The target is a DNA-binding MarR family transcriptional regulator from Actinomycetes.

Target sequence: MPIEEWPTMTTEPTPRADTAPDDRAAPAPEDLLEPLALVVRGHHDDLTAVAARHGLSTSQARALIALTEPMPMSALAAHLVCDASNATGLIGRMEARGLVVRTPAPGDRRSKVASRTPEGTALAHTIRAEMRAVHGALEALTPEERTALLPLLERLGQLLYA

Starting nanobody, numbered sequentially along the chain: QVQLVEYGGGSVQAGGYLRLSCVASGSIFYRYVMGWYRQAPGKERELVASINPGGGKYYADSVKGRFTISRDNAKNTVYLQMNSLKPEDTAVYYCAAMSMTWYGSTYWGQGTQVTVSS

This is the structural model for those sequences.
């Protein structure tokens, strides 16, 4: 599992001198980085714990969830880029456990298509059901907060991958 | 959440060409693996071509050298250029967006008919 690879961060912004929020000044981009990192870390920690209960690495659990449809090994490996050096090995271990199968693509024995078995599908559903940390936090927000948050998350995603 | 609309199907003689396009709605299109699947009458749906967010491509052996997949992330569009068409290519072609994020799903278009006559 990769260690959080944050570059050497500048020191955290100095807290404002008073205790009251000051909404006259917008947060700097730097003010948003730590809250964002904590949410990402929370999801990652939840996944790691749930996957471990089922004898899977984090990457194996991600691969299992991703295989909602049969897909080429190359597409799956691209999805797991941070773990790509071992994509063949992790799928092989899941295959040995009966969670996935690899079949030659029709007409192309060099290309393999990965798919979940019924056992793999059941486990993927169980893992998703057991992952409650970020979901529970979102449920605790008000409907108004979720309404405001959704378009902001969508826009940030677009900006990241524009 | 993600809607997909296919364009470009139709009828053509063997040896001809068609270009399919699939326009996606959604703010994270370029994080999806985009694919074209096809289903001929009486057959199971099969993956024809896919393209990763980073541009890596896959083709079924039956279409290699004849079909080309590409994506234009600025237009949220994926294309399938189909050259040297054969009657065996006759099928309903479906665009798919395969979210590999934790909470994502696979989204399907409604399909577009491609008919290749001898």
């Amino acid at each position: 599992m990769p260690i959080e690879e944050w570059p050497t961060m500048t020191t955290e912004p100095t807290p404002r001198a008073d205790t009251a929020p000051d909404d006259r000044a917008a947060p700097a981009p730097e003010d948003l980085l730590e809250p964002l990192a904590l949410v990402v870390r929370g999801h990652h920690d939840d996944l790691t714990a749930v996957a471990a209960r089922h004898g899977l690495s984090t990457s194996q659990a991600r691969a299992l969830i991703a295989l909602t449809e049969p897909m080429p090994m190359s597409a799956l490996a691209a999805h797991l880029v941070c773990d790509a050096s071992n994509a063949t090995g992790l799928i092989g271990r899941m295959e040995a456990r009966g969670l996935v199968v690899r079949t030659p693509a029709p007409g192309d024995r060099r290309s393999k298509v990965a798919s979940r078995t019924p056992e793999g599908t059941a486990l993927a559903h169980t893992i998703r059901a057991e992952m409650r940390a970020v979901h529970g936090a979102l449920e605790a927000l008000t409907p108004e907060e979720r309404t405001a948050l959704l378009p902001l998350l969508e826009r940030l995603g677009q900006l990241l991958y524009a | 959440q993600v809607q997909l609309v296919e364009y470009g199907g139709g009828s053509v003689q063997a040896g001809g060409y068609l270009r399919l396009s699939c326009v996606a709605s959604g703010s994270i299109f370029y994080r999806y693996v985009m694919g074209w699947y096809r289903q001929a009458p009486g057959k199971e749906r099969e993956l024809v071509a896919s393209i990763n967010p980073g541009g890596g491509k896959y083709y079924a052996d039956s279409v290699k050298g004849r079909f080309t997949i590409s994506r234009d992330n600025a237009k949220n569009t994926v294309y399938l250029q189909m050259n040297s068409l054969k009657p065996e290519d006759t099928a309903v072609y479906y665009c798919a967006a395969m979210s590999m994020t934790w909470y994502g799903s696979t989204y399907w278009g409604q399909g577009t008919q491609v008919t290749v006559s001898s």

All structures and binding effects described here come from computation rather than experiment.

## Round 1: G55R

The CDR2 substitution G55R is predicted to boost binding and is carried forward. Glycine has no stable contact, and arginine only grazes target Y161, so the benefit may be indirect. The backbone of binder S27 gains a hydrogen bond to target Q158 and binder Y30 meets target G157, while binder D61 stops pressing against the like-charged target D108.

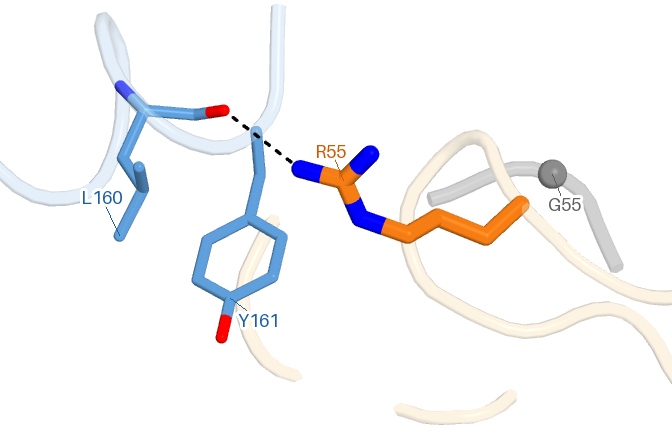
G55R near target L160 and Y161, with the old binder superimposed on the new pose, the old side chain gray, the new one orange and target residues blue. Dashes in these pictures mark polar contacts in a single prediction; some don't hold up in repeat predictions, and the text doesn't count them.

## Round 2: Y30Q and W102N

With Y30Q in CDR1 and W102N in CDR3, predicted affinity decreases. In the current lead, Y30 lies against target E154, G157, Q158 and Y161, and W102 against target H43, L47, R62 and I65. Small amides probably cover these helical surfaces less well than aromatic rings, but the variant cannot be placed reliably, and neither substitution can be blamed alone.

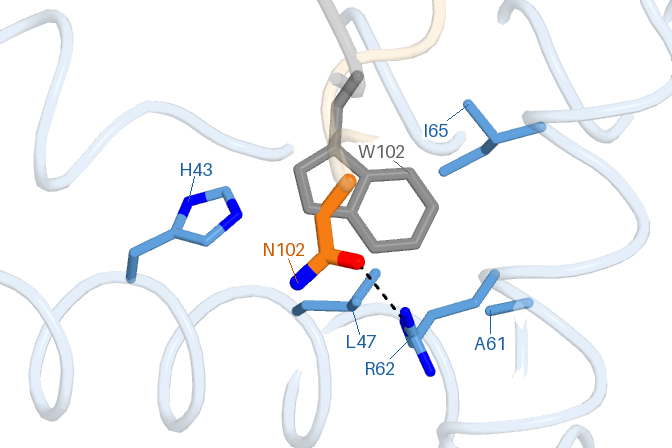
W102N among target H43, L47, R62 and I65.

## Round 3: Y30K and S99G

Combining Y30K with S99G in CDR3 makes the nanobody far less likely to bind, by the model. Lysine removes the tyrosine ring and its hydrogen bond to the target E154 backbone, whereas S99 only brushes target H79. Lost packing or a looser CDR3 could be responsible, but no dependable pose is available to distinguish them.

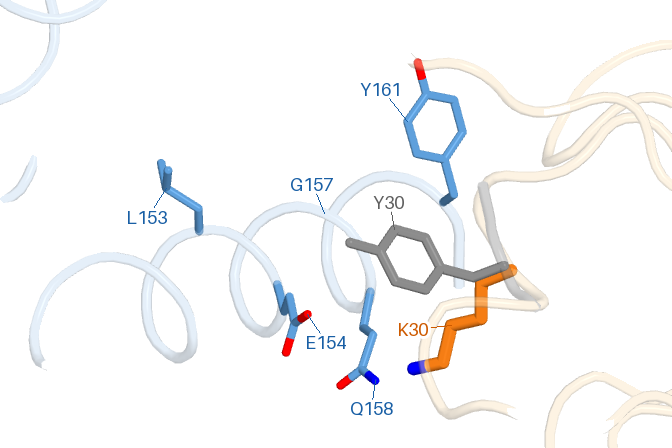
Y30K near target E154, G157, Q158 and Y161, with the variant superimposed on the earlier pose.

## Round 4: Y58R

Predicted binding is greatly reduced by Y58R in CDR2. The tyrosine rests on target P72, S74 and A75, small uncharged residues that plausibly suit a flat ring better than a flexible cation. The variant's placement is too uncertain to assign contacts to the arginine.

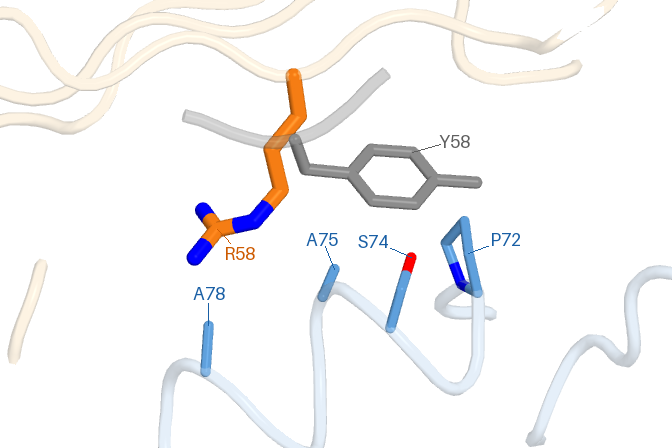
Y58R beside target P72, S74, A75 and A78.

## Round 5: S99P

S99P leaves predicted binding essentially unchanged and is not retained. Proline, like serine, makes only glancing contact with target H79, and its restriction of the CDR3 backbone appears to be tolerated.

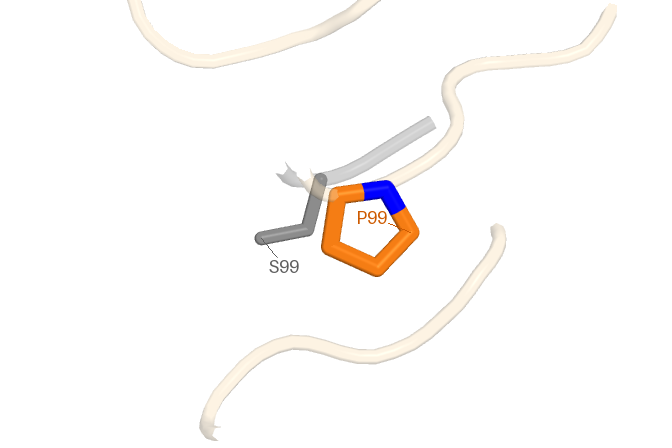
S99P, with no target residue close enough to be drawn.

## Round 6: G56N

With G56N in CDR2, predicted affinity increases sharply, and the variant becomes the current lead. Where glycine has no persistent contact, asparagine skims target A78, H79 and V81. The gain may arise around target H79, which now packs against binder V33 and N52 and forms a hydrogen bond with binder S50. Meanwhile, binder Y30 and Y103 lose their packing against target Y161 and H43, respectively.

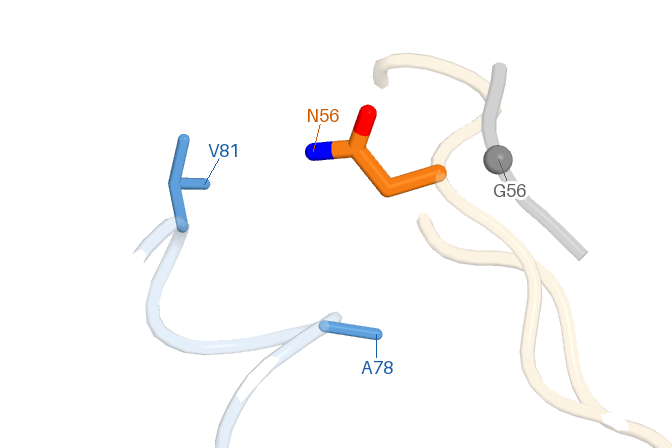
G56N near target A78 and V81.

## Round 7: P53G

P53G in CDR2 is predicted to diminish binding. Proline sits against the ring of target Y161, which glycine scarcely reaches, and binder R55 loses a hydrogen bond it now makes to that residue's backbone. New contacts, from binder Y30 to target Y161 and binder N56 to the target A78 backbone, apparently do not compensate.

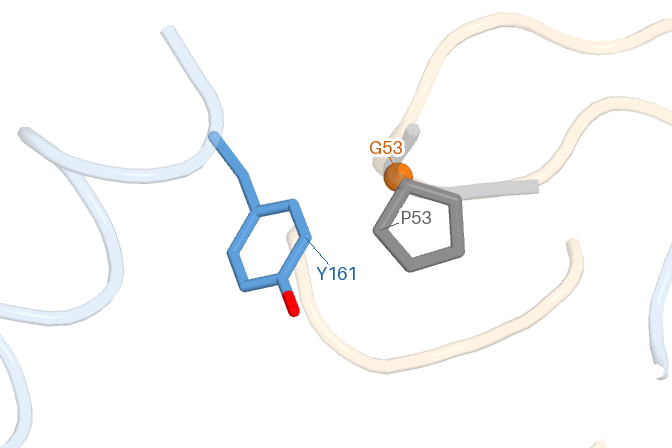
P53G beside target Y161.

## Round 8: Y103G and G104D

The variant carrying Y103G and G104D in CDR3 is predicted to bind more tightly, and both substitutions are kept. Position 103 exchanges faint contacts with target H43 and R128 for faint ones with I65, T68 and R128. Unlike the glycine it replaces, D104 just reaches target R128, and binder T106 gains a hydrogen bond to target E69. Attraction between aspartate and arginine may help, but neither substitution is tested alone.

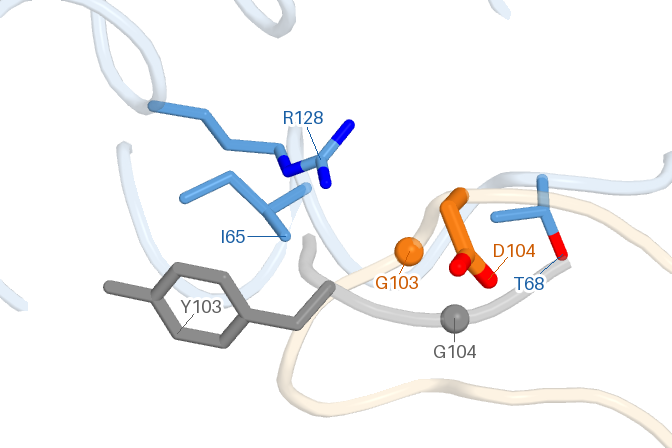
Y103G and G104D near target I65, T68 and R128, with the old binder superimposed on the new pose.

## Round 9: S99M

Predicted affinity hardly moves with S99M, and the current lead stands. Serine lightly touches target T68, whereas the longer methionine finds no stable partner. Binder T106 loses its hydrogen bond to target T68 at no evident cost.

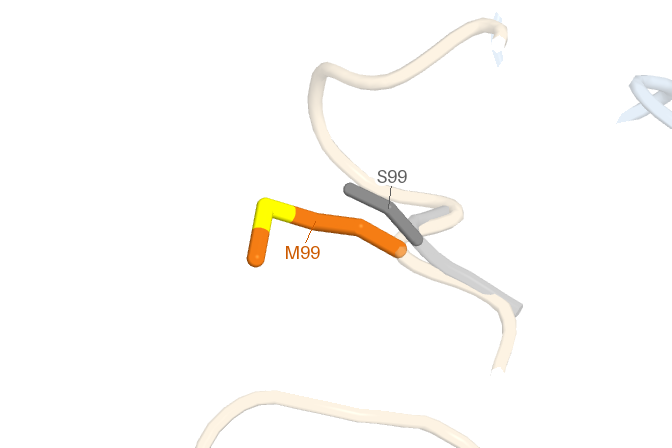
S99M, with no target residue near enough to appear.

## Round 10: M98L

M98L in CDR3 has little effect on predicted binding and is set aside. Both side chains lie against target E69, suggesting that either hydrophobic residue supplies enough bulk.

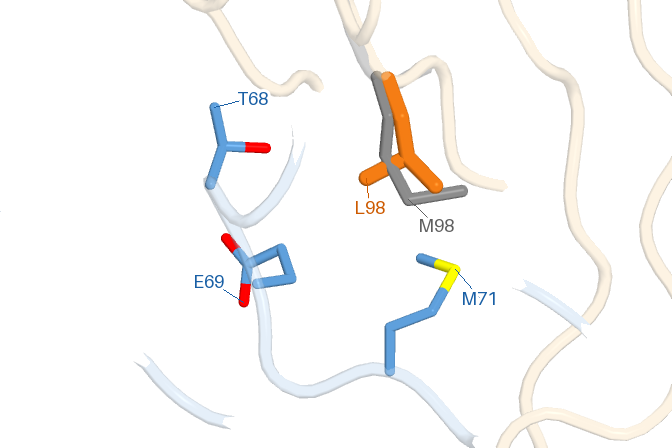
M98L near target T68, E69 and M71.

## Round 11: N52S

By the model, the CDR2 variant N52S is about as likely to bind as the current lead, which keeps its asparagine. The smaller serine preserves the packing against target H79. An added hydrogen bond from binder N56 to the target A78 backbone brings no clear advantage.

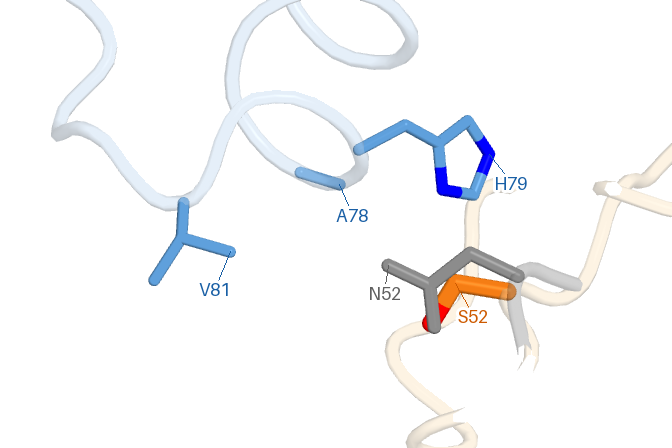
N52S near target A78, H79 and V81.

## Round 12: N56G

The reversion N56G leaves predicted binding about the same, and N56 stays. Marginal contacts with target A78 and V81 disappear, glycine still grazes target H79, and binder N52 gains a hydrogen bond to that histidine. The contacts do not clearly explain why the large gain of round 6 survives, although this new bond or the since altered CDR3 may compensate.

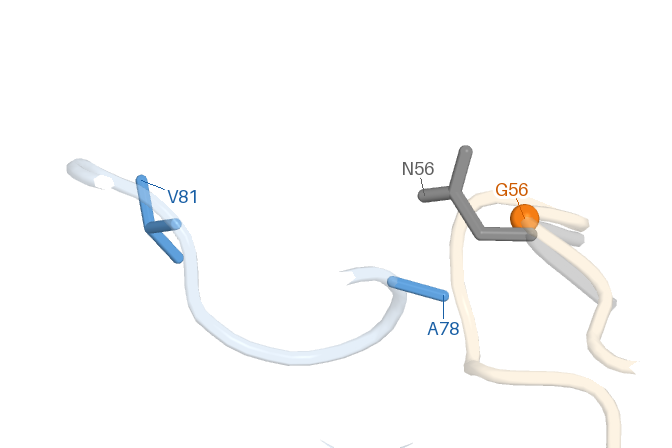
N56G near target A78 and V81.

## Round 13: K57F

K57F in CDR2 makes no appreciable difference to predicted affinity and is not adopted. Lysine only skims target A78, and phenylalanine does the same with A78 and H79, so the ring probably buries little surface.

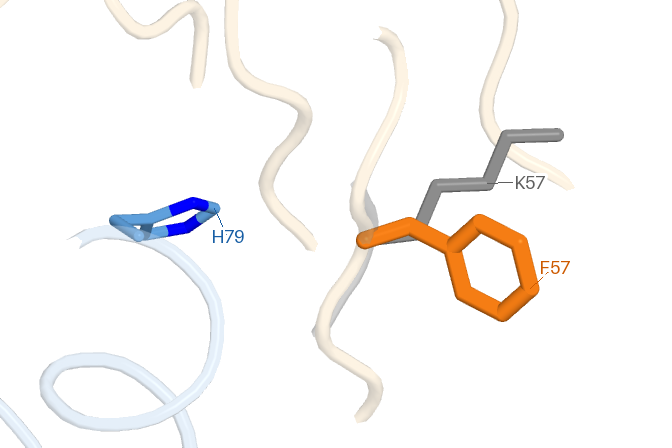
K57F beside target H79.

## Round 14: K57R and G103A

Together, K57R and G103A leave predicted binding effectively unchanged, and neither is kept. Arginine preserves the positive charge and slight contact with target A78, while alanine brushes only target T68. Binder D104 now packs against target R128, without apparent benefit.

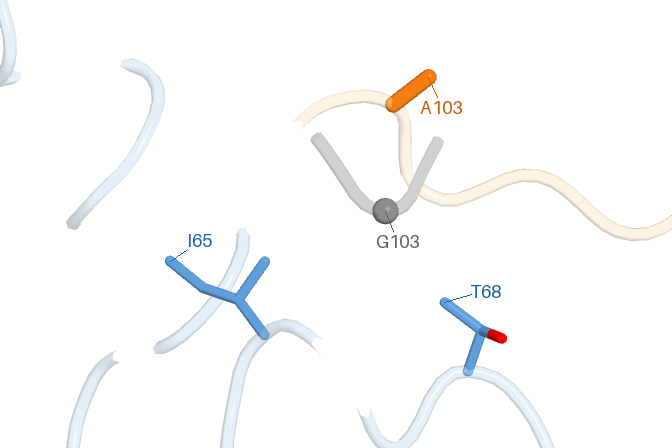
G103A near target I65 and T68.

## Round 15: G54S and R55Y

With G54S and R55Y in CDR2, the nanobody is predicted to bind more weakly. Position 54 stays in slight contact with target Y161. R55, however, donates hydrogen bonds to the backbone of target Y161 and A162, residues that tyrosine merely grazes. Losing these bonds is a plausible cause, though serine may also constrain the loop.

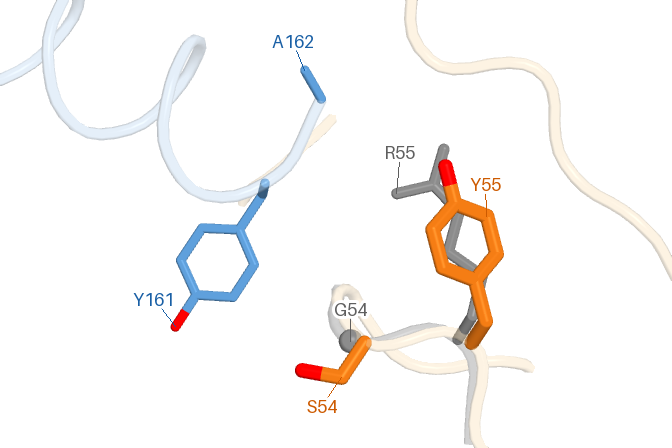
G54S and R55Y beside target Y161 and A162.

## Round 16: Y30R

Predicted affinity decreases with Y30R. Tyrosine covers target G157 and Q158, whereas arginine lies along Q158 and Y161 and bonds to the Y161 backbone. Binder R55 loses its own bond to that backbone, suggesting competition between the arginines, and binder W102 no longer packs against target R128.

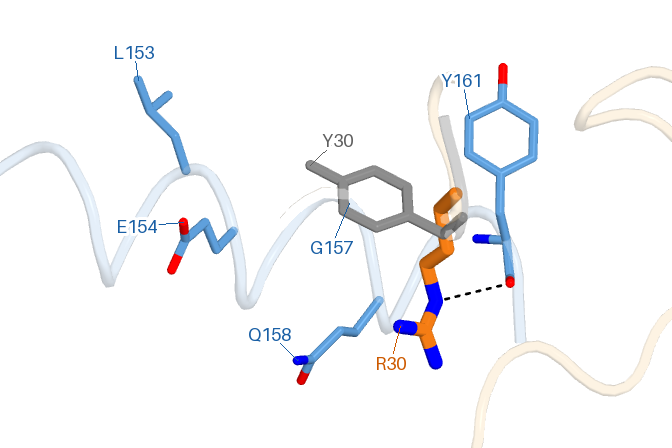
Y30R near target E154, G157, Q158 and Y161.

## Round 17: V33H

V33H in CDR1 reduces predicted binding. Valine fits against target H79, but the larger, more polar histidine only brushes target M71. Hydrogen bonds from binder S50 to target H79 and binder T106 to target T68 also disappear, consistent with a disturbed local fit.

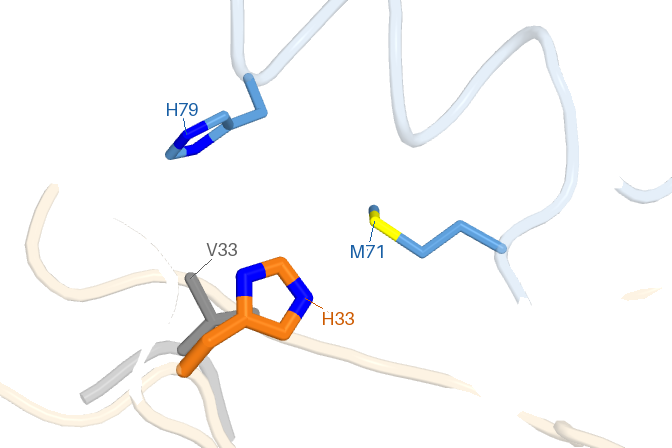
V33H near target M71 and H79.

## The resulting design

The best design carries G55R, G56N, Y103G and G104D. Its interface is modelled with confidence, and it is predicted to bind far more tightly than the starting nanobody.

Final sequence: QVQLVEYGGGSVQAGGYLRLSCVASGSIFYRYVMGWYRQAPGKERELVASINPGRNKYYADSVKGRFTISRDNAKNTVYLQMNSLKPEDTAVYYCAAMSMTWGDSTYWGQGTQVTVSS

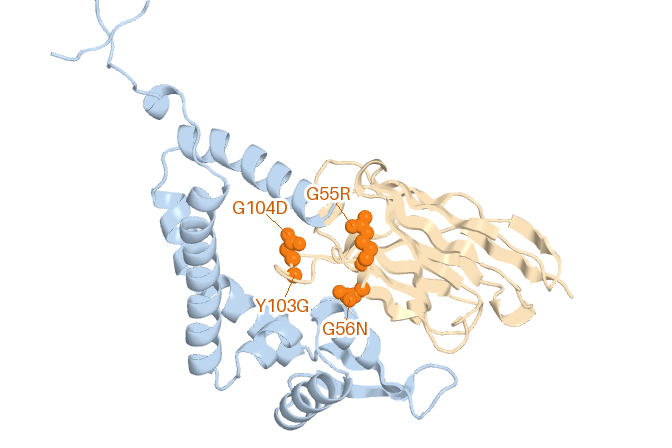
The final complex, with the target pale blue, the binder pale orange and side chains that differ from the start as orange spheres.

Near the target's C terminus, the predictions favor a binder with tyrosine at 30 against G157 and Q158, proline at 53 against Y161, and arginine at 55 to reach the terminal backbone. Around target H79, they favor a compact hydrophobic residue at binder position 33, accompanied by small polar residues at 50 and 52. Asparagine at 56 brings a large predicted gain, though it later appears dispensable. The target's P72 patch prefers tyrosine to arginine at binder position 58.

In CDR3, W102 packs against target H43 and R128, although its individual contribution is untested, and glycine at 103 with aspartate at 104 is favored as a pair. Binder positions 57, 98 and 99 tolerate the single substitutions tried, without gain. The predictions argue against replacing binder Y30 or Y58 with a positive residue, removing the ring of P53, altering G54 and R55 together, or enlarging V33 to histidine.